User: What chemical problem does a binder face on RPAC2, the subunit shared by RNA polymerases I and III, here from Neoptera?

Model: The site is a helical surface mixing aromatic and aliphatic side chains with small polar ones. A binder must match its shape and displace water without stranding polar groups. Every structure and binding effect discussed here comes from computation, not experiment.

User: The target sequence is: MGRLAEIAGDAATGDKSRTFVFQDEGHTLGNVLRSVISQYPDVQFCGYTVPHPSEAKMHFRIQMKRGRAVDALRQGLEDVEKLCDHTTKTFTRAWESYKQSTSVE

The starting 93-residue minibinder is: SHNSFLSKKERKLMKLFAAVLAELANENGIDISAKELLKIFSKLKITTKNVRRGKKKILKGIEKETGKKISAFLEKLYDSLVNLFEKALKKSN

A model of the two together, with the target as the first chain:
Amino acid sequence: MGRLAEIAGDAATGDKSRTFVFQDEGHTLGNVLRSVISQYPDVQFCGYTVPHPSEAKMHFRIQMKRGRAVDALRQGLEDVEKLCDHTTKTFTRAWESYKQSTSVE
Amino acid sequence: SHNSFLSKKERKLMKLFAAVLAELANENGIDISAKELLKIFSKLKITTKNVRRGKKKILKGIEKETGKKISAFLEKLYDSLVNLFEKALKKSN
Repeated sequence: MGRLAEIAGDAATGDKSRTFVFQDEGHTLGNVLRSVISQYPDVQFCGYTVPHPSEAKMHFRIQMKRGRAVDALRQGLEDVEKLCDHTTKTFTRAWESYKQSTSVE
Repeated sequence: SHNSFLSKKERKLMKLFAAVLAELANENGIDISAKELLKIFSKLKITTKNVRRGKKKILKGIEKETGKKISAFLEKLYDSLVNLFEKALKKSN
């Protein structure tokens, strides 16, 4: 599903503030990732834009109070993947139980 | 009510949907039970056929019942759940 990330750094602000470019991504990833990363205590600011709505590119900016922006991004992507996987597992478990109760009947 | 009109299969399917939604909501800070969700579904006449169309009404019903605002994150989880549910229903037919 699209590229994981095309990383574009801002050398003037060092590792604490970076803007990342995601290929083949848009508002769906941007909104979820912003929601997850904004909750981290070491994140000062997190936001995204889709510069060309007709293109599948998303620019994601992280500004850290402390620590590296790339580490916050990595954790955010992992947490989003875990939540999506968890939703699927939770539903699948419930669905299999439903199917078993219906088959016995 | 409409809930008493539903078939046994439909009632079981709505119970399943409510249970999963309740679990996801609780994991995201919204304290609501499957029983409370089923009451909301009954009042809003939600069935397996309109869980997608009914999203706004359902989420507002949850906000009214719990007094808590639904986050953008939980809204996205709702969409994911509906996608899984609709796909499973289609396969079972």

Each step builds on the best design so far. Binder Leu24, in helix 1, rests against target Thr87. What does p.Leu24Asn do?

Model: Predicted binding is essentially unchanged, so leucine stays. Asn24 still touches target Thr87 and hydrogen-bonds to it and Thr90, but binder Glu23 loses its salt bridge to target Arg93. Gains and losses may cancel.

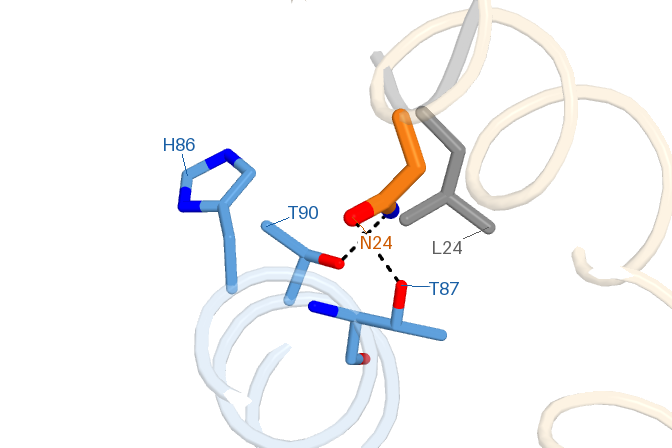
Binder p.Leu24Asn is shown near target His86, Thr87 and Thr90, with the old side chain gray, the new one orange and target residues blue. These views use one predicted model apiece and draw its polar contacts as dashes; the text follows the consensus of the predictions, so the two can differ.

User: In binder helix 4, Leu81 touches target Phe91, and Ala88 touches Phe91 and Trp95. What about p.Leu81Phe + p.Ala88Ser?

Model: The pair ranks lower. No reliable bound arrangement emerges, and this step alone cannot separate the two changes.

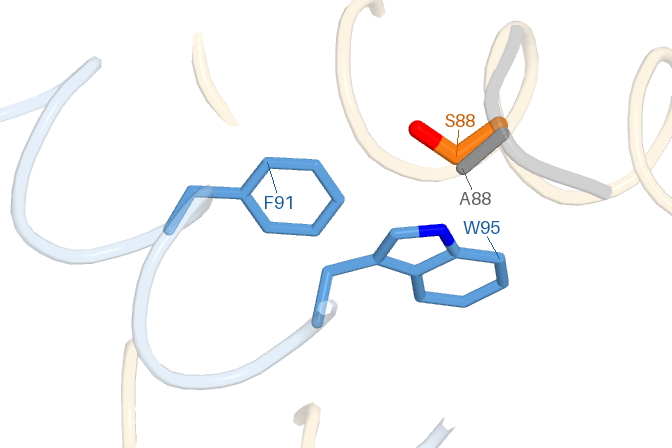
Binder p.Ala88Ser is shown beside target Phe91 and Trp95.

User: And p.Leu81Phe alone, at that contact with target Phe91?

Model: Predicted binding is reduced, and the binder's placement is uncertain. This change is enough to do harm without the serine, perhaps because a rigid ring fits poorly where leucine sits.

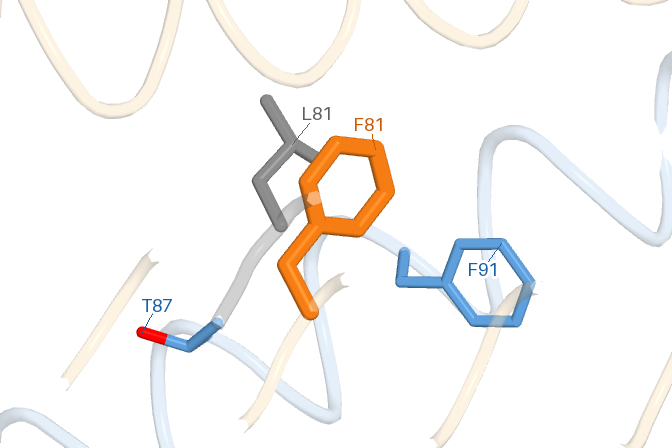
Binder p.Leu81Phe appears with target Thr87 and Phe91.

User: Binder Leu84, in helix 4, lies against target Thr87, Thr88 and Phe91. How does p.Leu84Thr fare?

Model: By the model, it is less likely to bind. Its contacts are unresolved, but the shorter, more polar threonine probably cannot fill leucine's space.

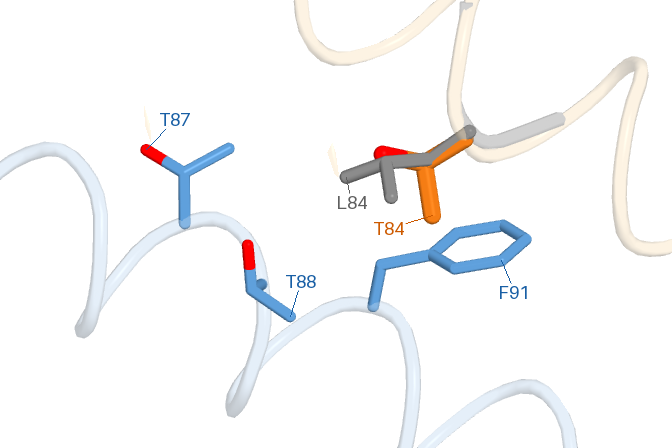
Binder p.Leu84Thr is overlaid on the earlier design's pose, beside target Thr87, Thr88 and Phe91.

User: Binder Leu13, in helix 1, meets target Trp95 and Tyr98. What if it changes along with Leu84, in p.Leu13Asp + p.Leu84Phe?

Model: Predicted binding is greatly reduced, with no dependable structure of the complex. A charge against aromatic rings could be costly, as could crowding at binder position 84, but neither is isolated.

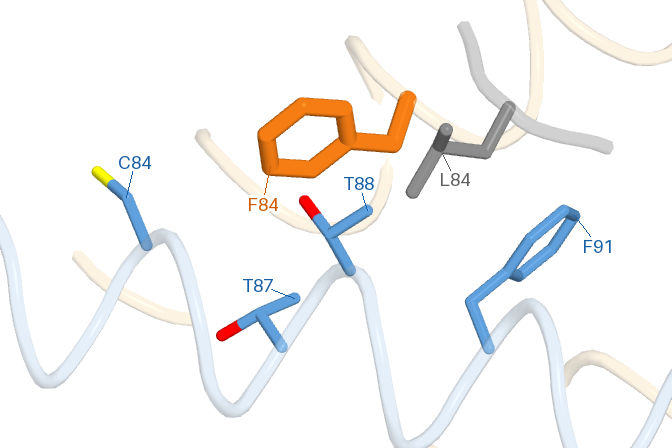
Binder p.Leu84Phe is drawn among target Cys84, Thr87, Thr88 and Phe91.

User: What does p.Ala88Phe do where the binder's alanine meets target Phe91 and Trp95?

Model: It ranks far lower, and the model cannot place the binder with confidence. Alanine's methyl group likely allows a close approach that a bulky ring blocks.

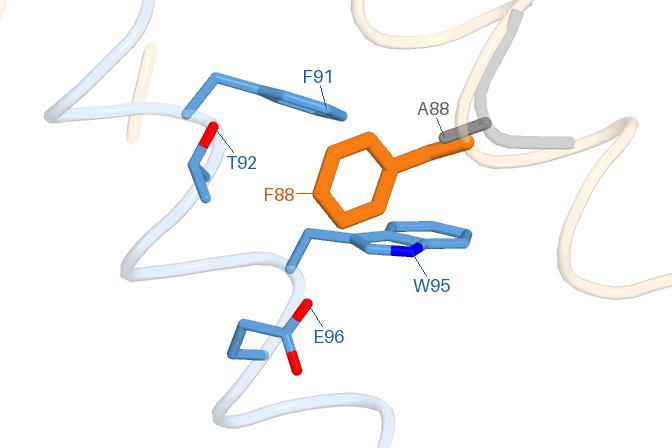
Binder p.Ala88Phe is overlaid on the earlier design's pose, near target Phe91, Thr92, Trp95 and Glu96.

User: Binder Phe73, in helix 4, contacts target Val36 and Leu83. What follows from p.Phe73Ile?

Model: Predicted binding is greatly improved, making this the best design so far. Ile73 keeps only the contact with target Leu83, so the contacts do not explain the gain. A compact branched side chain may let the helix settle more comfortably.

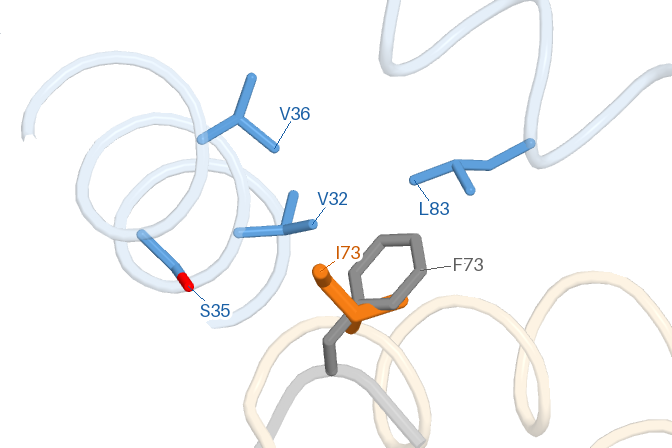
Binder p.Phe73Ile is shown with target Val32, Ser35, Val36 and Leu83.

User: With Ile73 carried forward, what about p.Leu84Phe + p.Ala88Ile, where both original binder residues touch target Phe91?

Model: The design is much less likely to bind, by the model, and has no trustworthy pose. Both changes add bulk, suggesting crowding, though neither can be blamed individually.

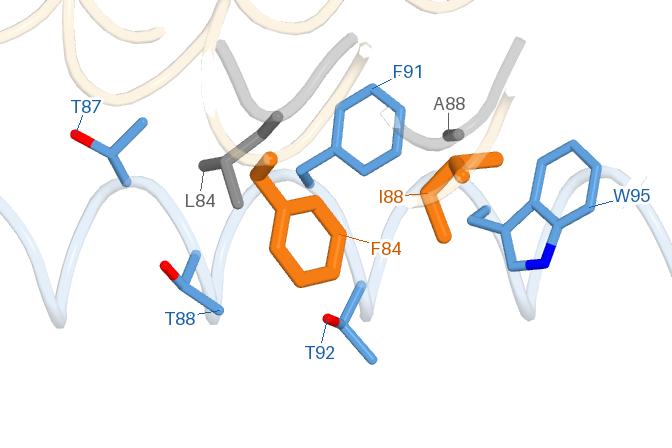
Binder p.Leu84Phe + p.Ala88Ile appears with target Thr87, Thr88, Phe91, Thr92 and Trp95.

User: In binder helix 4, Phe85 leans on target Phe91, while Leu89 only grazes target Trp95. How does p.Phe85Gln + p.Leu89Tyr rank?

Model: Far lower. Gln85 hardly reaches target Phe91, and Tyr89 makes no consistent contact with the target. Losing the aromatic packing is a plausible cause, but the tyrosine may contribute.

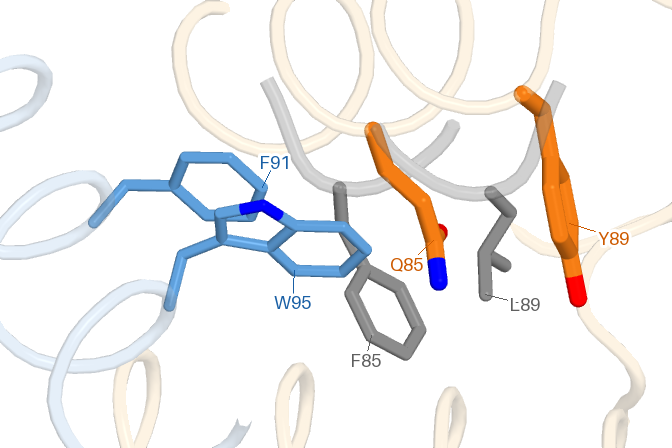
Binder p.Phe85Gln + p.Leu89Tyr is drawn beside target Phe91 and Trp95.

User: Back at binder Leu13, against target Trp95 and Tyr98, what does p.Leu13Phe do?

Model: Predicted binding is reduced. Phe13 touches the same rings, but binder Leu16 loses contact with target Tyr98. The larger side chain seems to disturb its neighbour without gaining a partner.

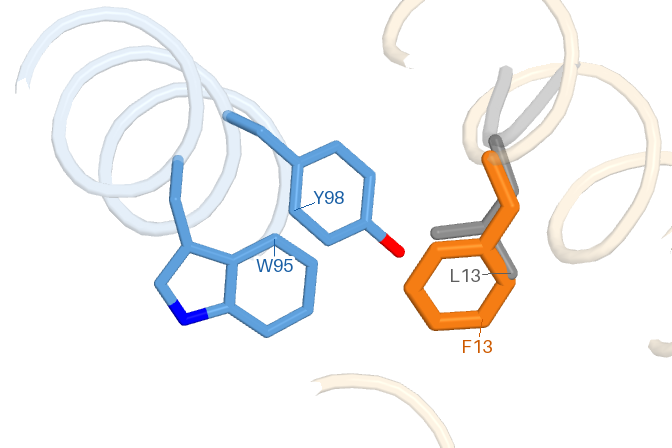
Binder p.Leu13Phe is shown with target Trp95 and Tyr98.

User: Binder Val20, in helix 1, also sits against target Phe91. And p.Val20Leu?

Model: That ranks lower. Leu20 reaches target Thr90, Phe91 and Ala94, yet binder Leu16 and Leu81 both lose Phe91. The longer side chain may wedge them away, so one residue gains contacts at its neighbours' expense.

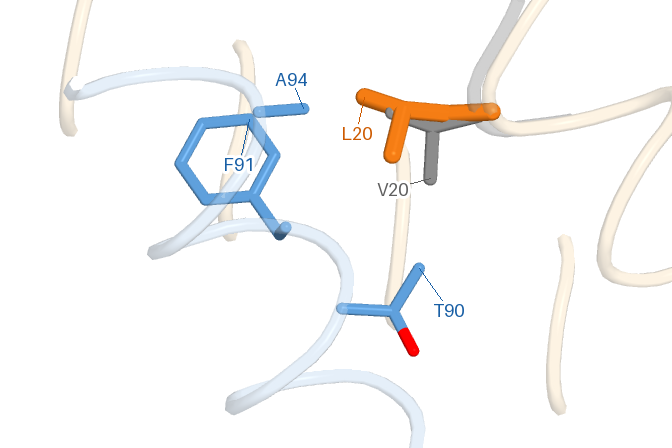
Binder p.Val20Leu appears beside target Thr90, Phe91 and Ala94.

User: Binder Lys9, in helix 1, just brushes target Tyr98. What happens with p.Lys9Met?

Model: Predicted binding is sharply reduced, and the bound position becomes uncertain. Such a faint original contact does not explain the size of the loss.

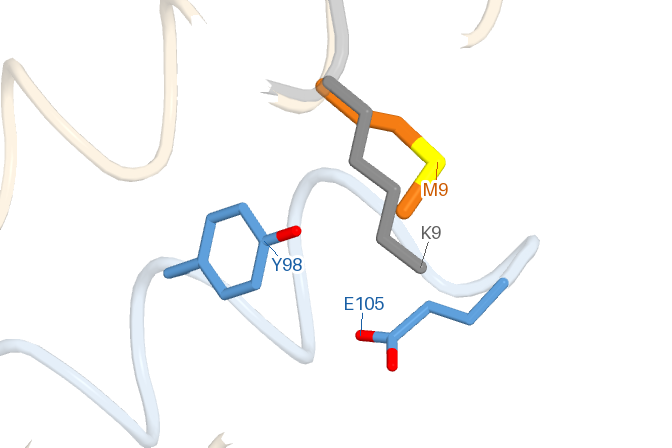
Binder p.Lys9Met is drawn with target Tyr98 and Glu105.

User: Binder Lys76, in helix 4, touches target Val32. What about p.Lys76Phe?

Model: It ranks higher and joins Ile73 in the best design so far. Phe76 keeps target Val32 and adds target Thr28, Val80 and Cys84. This largely nonpolar patch probably suits a ring better than a flexible, charged chain.

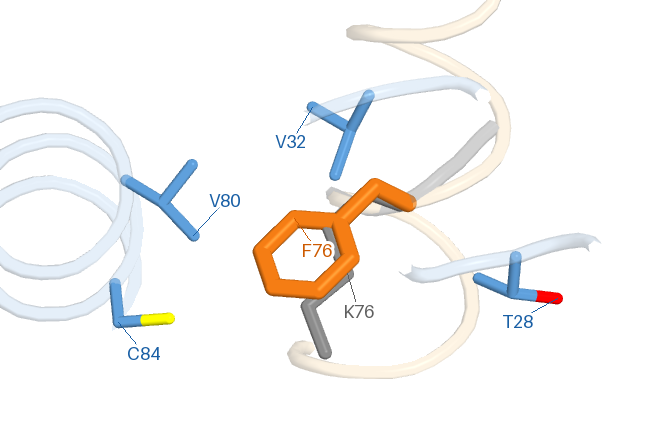
Binder p.Lys76Phe is shown among target Thr28, Val32, Val80 and Cys84.

User: Binder Glu27, in helix 1, touches and hydrogen-bonds to target His86, while binder Leu81 meets target Phe91. How does p.Glu27Met + p.Leu81Lys fare?

Model: The model makes it far less likely to bind. Met27 touches target His86 and Thr87, and Lys81 hydrogen-bonds to target Thr87, Thr88 and the Cys84 backbone. Packing shifts elsewhere, with some gains, but binder Leu16, Ile73 and Ser80 lose target Phe91, Leu83 and Thr87, respectively. Burying lysine's charge may cost more than its hydrogen bonds repay, though the methionine's share is unknown.

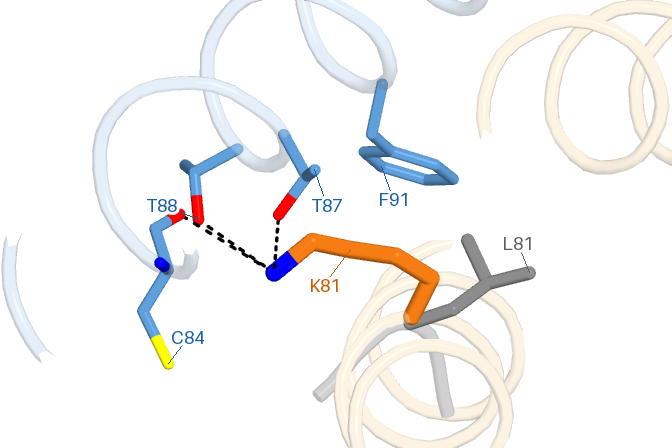
Binder p.Leu81Lys appears with target Cys84, Thr87, Thr88 and Phe91.

User: Binder Leu16, in helix 1, spans target Phe91, Ala94, Trp95 and Tyr98. What does p.Leu16Asp do?

Model: Predicted binding is greatly reduced. Asp16 only skims target Ala94 and Tyr98, although binder Val20 gains target Thr90. A short carboxylate that prefers water presumably cannot replace leucine on this aromatic surface.

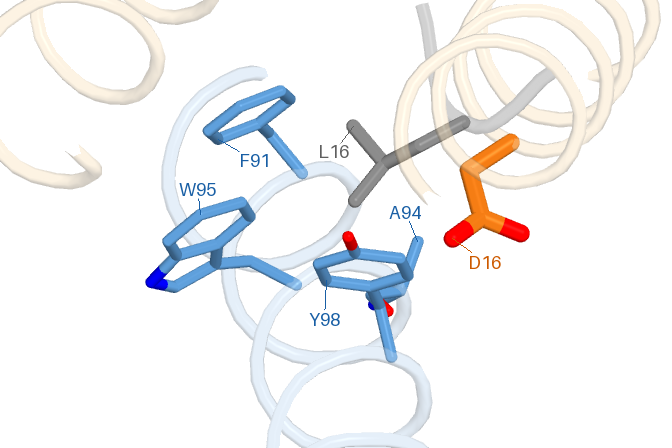
Binder p.Leu16Asp is drawn with target Phe91, Ala94, Trp95 and Tyr98.

User: In the best design so far, binder Glu23 in helix 1 rests on target Thr90. And p.Glu23Leu?

Model: It ranks about the same, so glutamate stays. Leu23 makes only glancing contact with target Thr90, suggesting that this position contributes little.

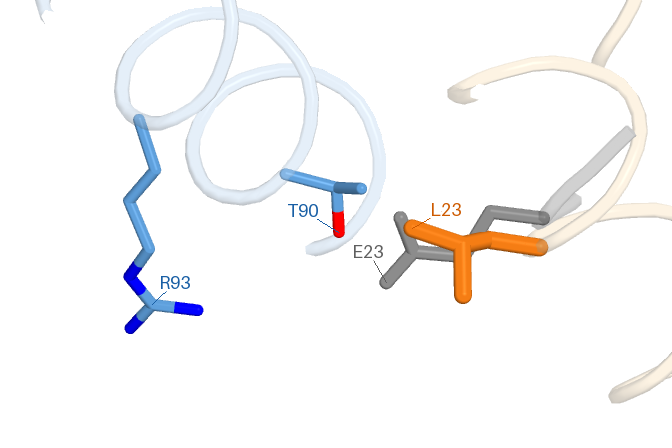
Binder p.Glu23Leu is shown near target Thr90 and Arg93.

User: What about p.Glu27Thr, where the binder's glutamate hydrogen-bonds to target His86?

Model: Predicted binding is effectively unchanged, and the change is not kept. Thr27 touches target His86 without the hydrogen bond, and binder Ser80 loses target Thr87. The bond may be worth little because water competes for it.

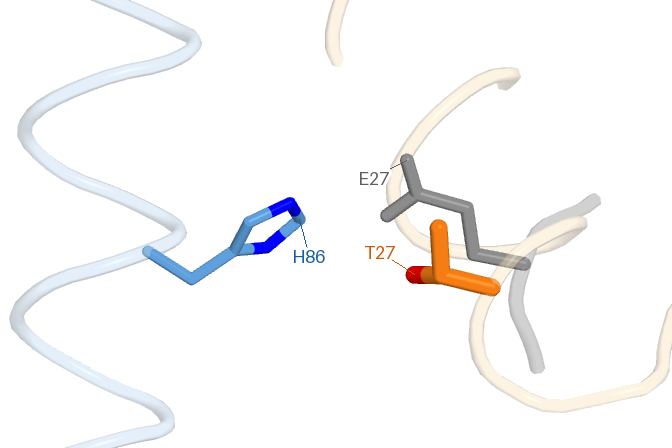
Binder p.Glu27Thr appears beside target His86.

User: In binder helix 4, Ala72 touches target Asn31, and Ser80 touches target Thr87. What does p.Ala72Val + p.Ser80Val do?

Model: Predicted binding is improved, and both changes are kept. Val72 retains target Asn31 and adds Ser35, while binder Val80 stays against target Thr87. Slightly larger nonpolar groups may fill space better, but either change could account for the gain.

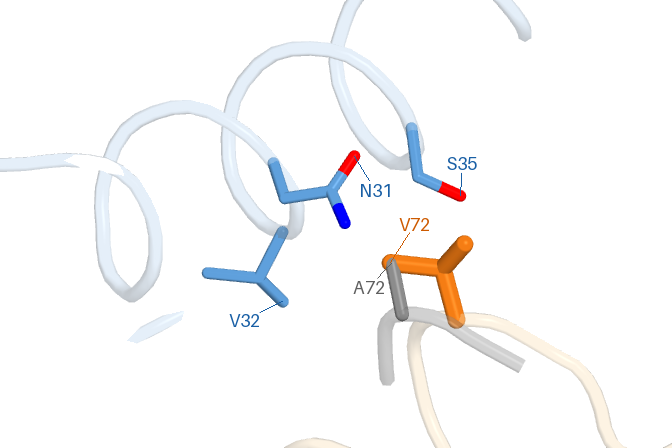
Binder p.Ala72Val is drawn with target Asn31, Val32 and Ser35.

User: Which design ranks highest overall?

Model: The one carrying p.Ala72Val + p.Phe73Ile + p.Lys76Phe + p.Ser80Val. It ranks far higher than the start, and its interface is predicted with confidence.

Its sequence is: SHNSFLSKKERKLMKLFAAVLAELANENGIDISAKELLKIFSKLKITTKNVRRGKKKILKGIEKETGKKISVILEFLYDVLVNLFEKALKKSN

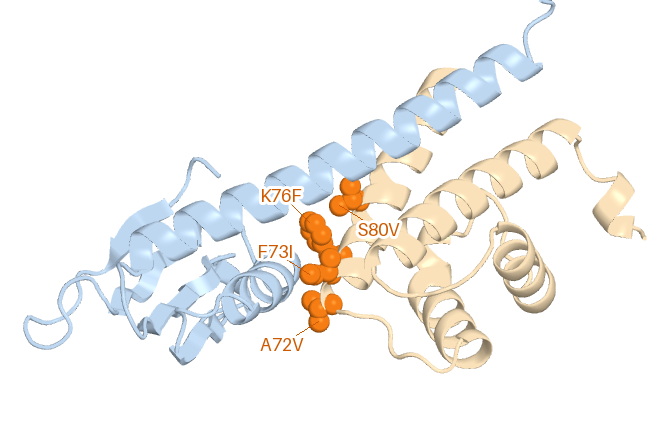
The whole final complex shows the target in pale blue and the binder in pale orange, with side chains that differ from the start as orange spheres.

User: So what does this target want from a binder?

Model: The predictions favor closely fitted nonpolar side chains on binder helices 1 and 4. Around target Phe91, Trp95 and Tyr98, that means leucine at binder positions 13, 16, 81 and 84, valine at 20, phenylalanine at 85 and a small alanine at 88. Further along the site, they favor binder Ile73 against target Leu83 and binder Phe76 in the patch around target Val32, with valines at binder positions 72 and 80 supported as a pair. Binder positions 23, 24 and 27 each tolerate the single change tried, while Lys9 is best retained, for unclear reasons.

The predictions argue against putting charged or short polar groups in place of the binder's central leucines, and against extra bulk facing the target's aromatic rings. Added contacts or hydrogen bonds are not enough on their own: a change should also leave its neighbours' packing intact.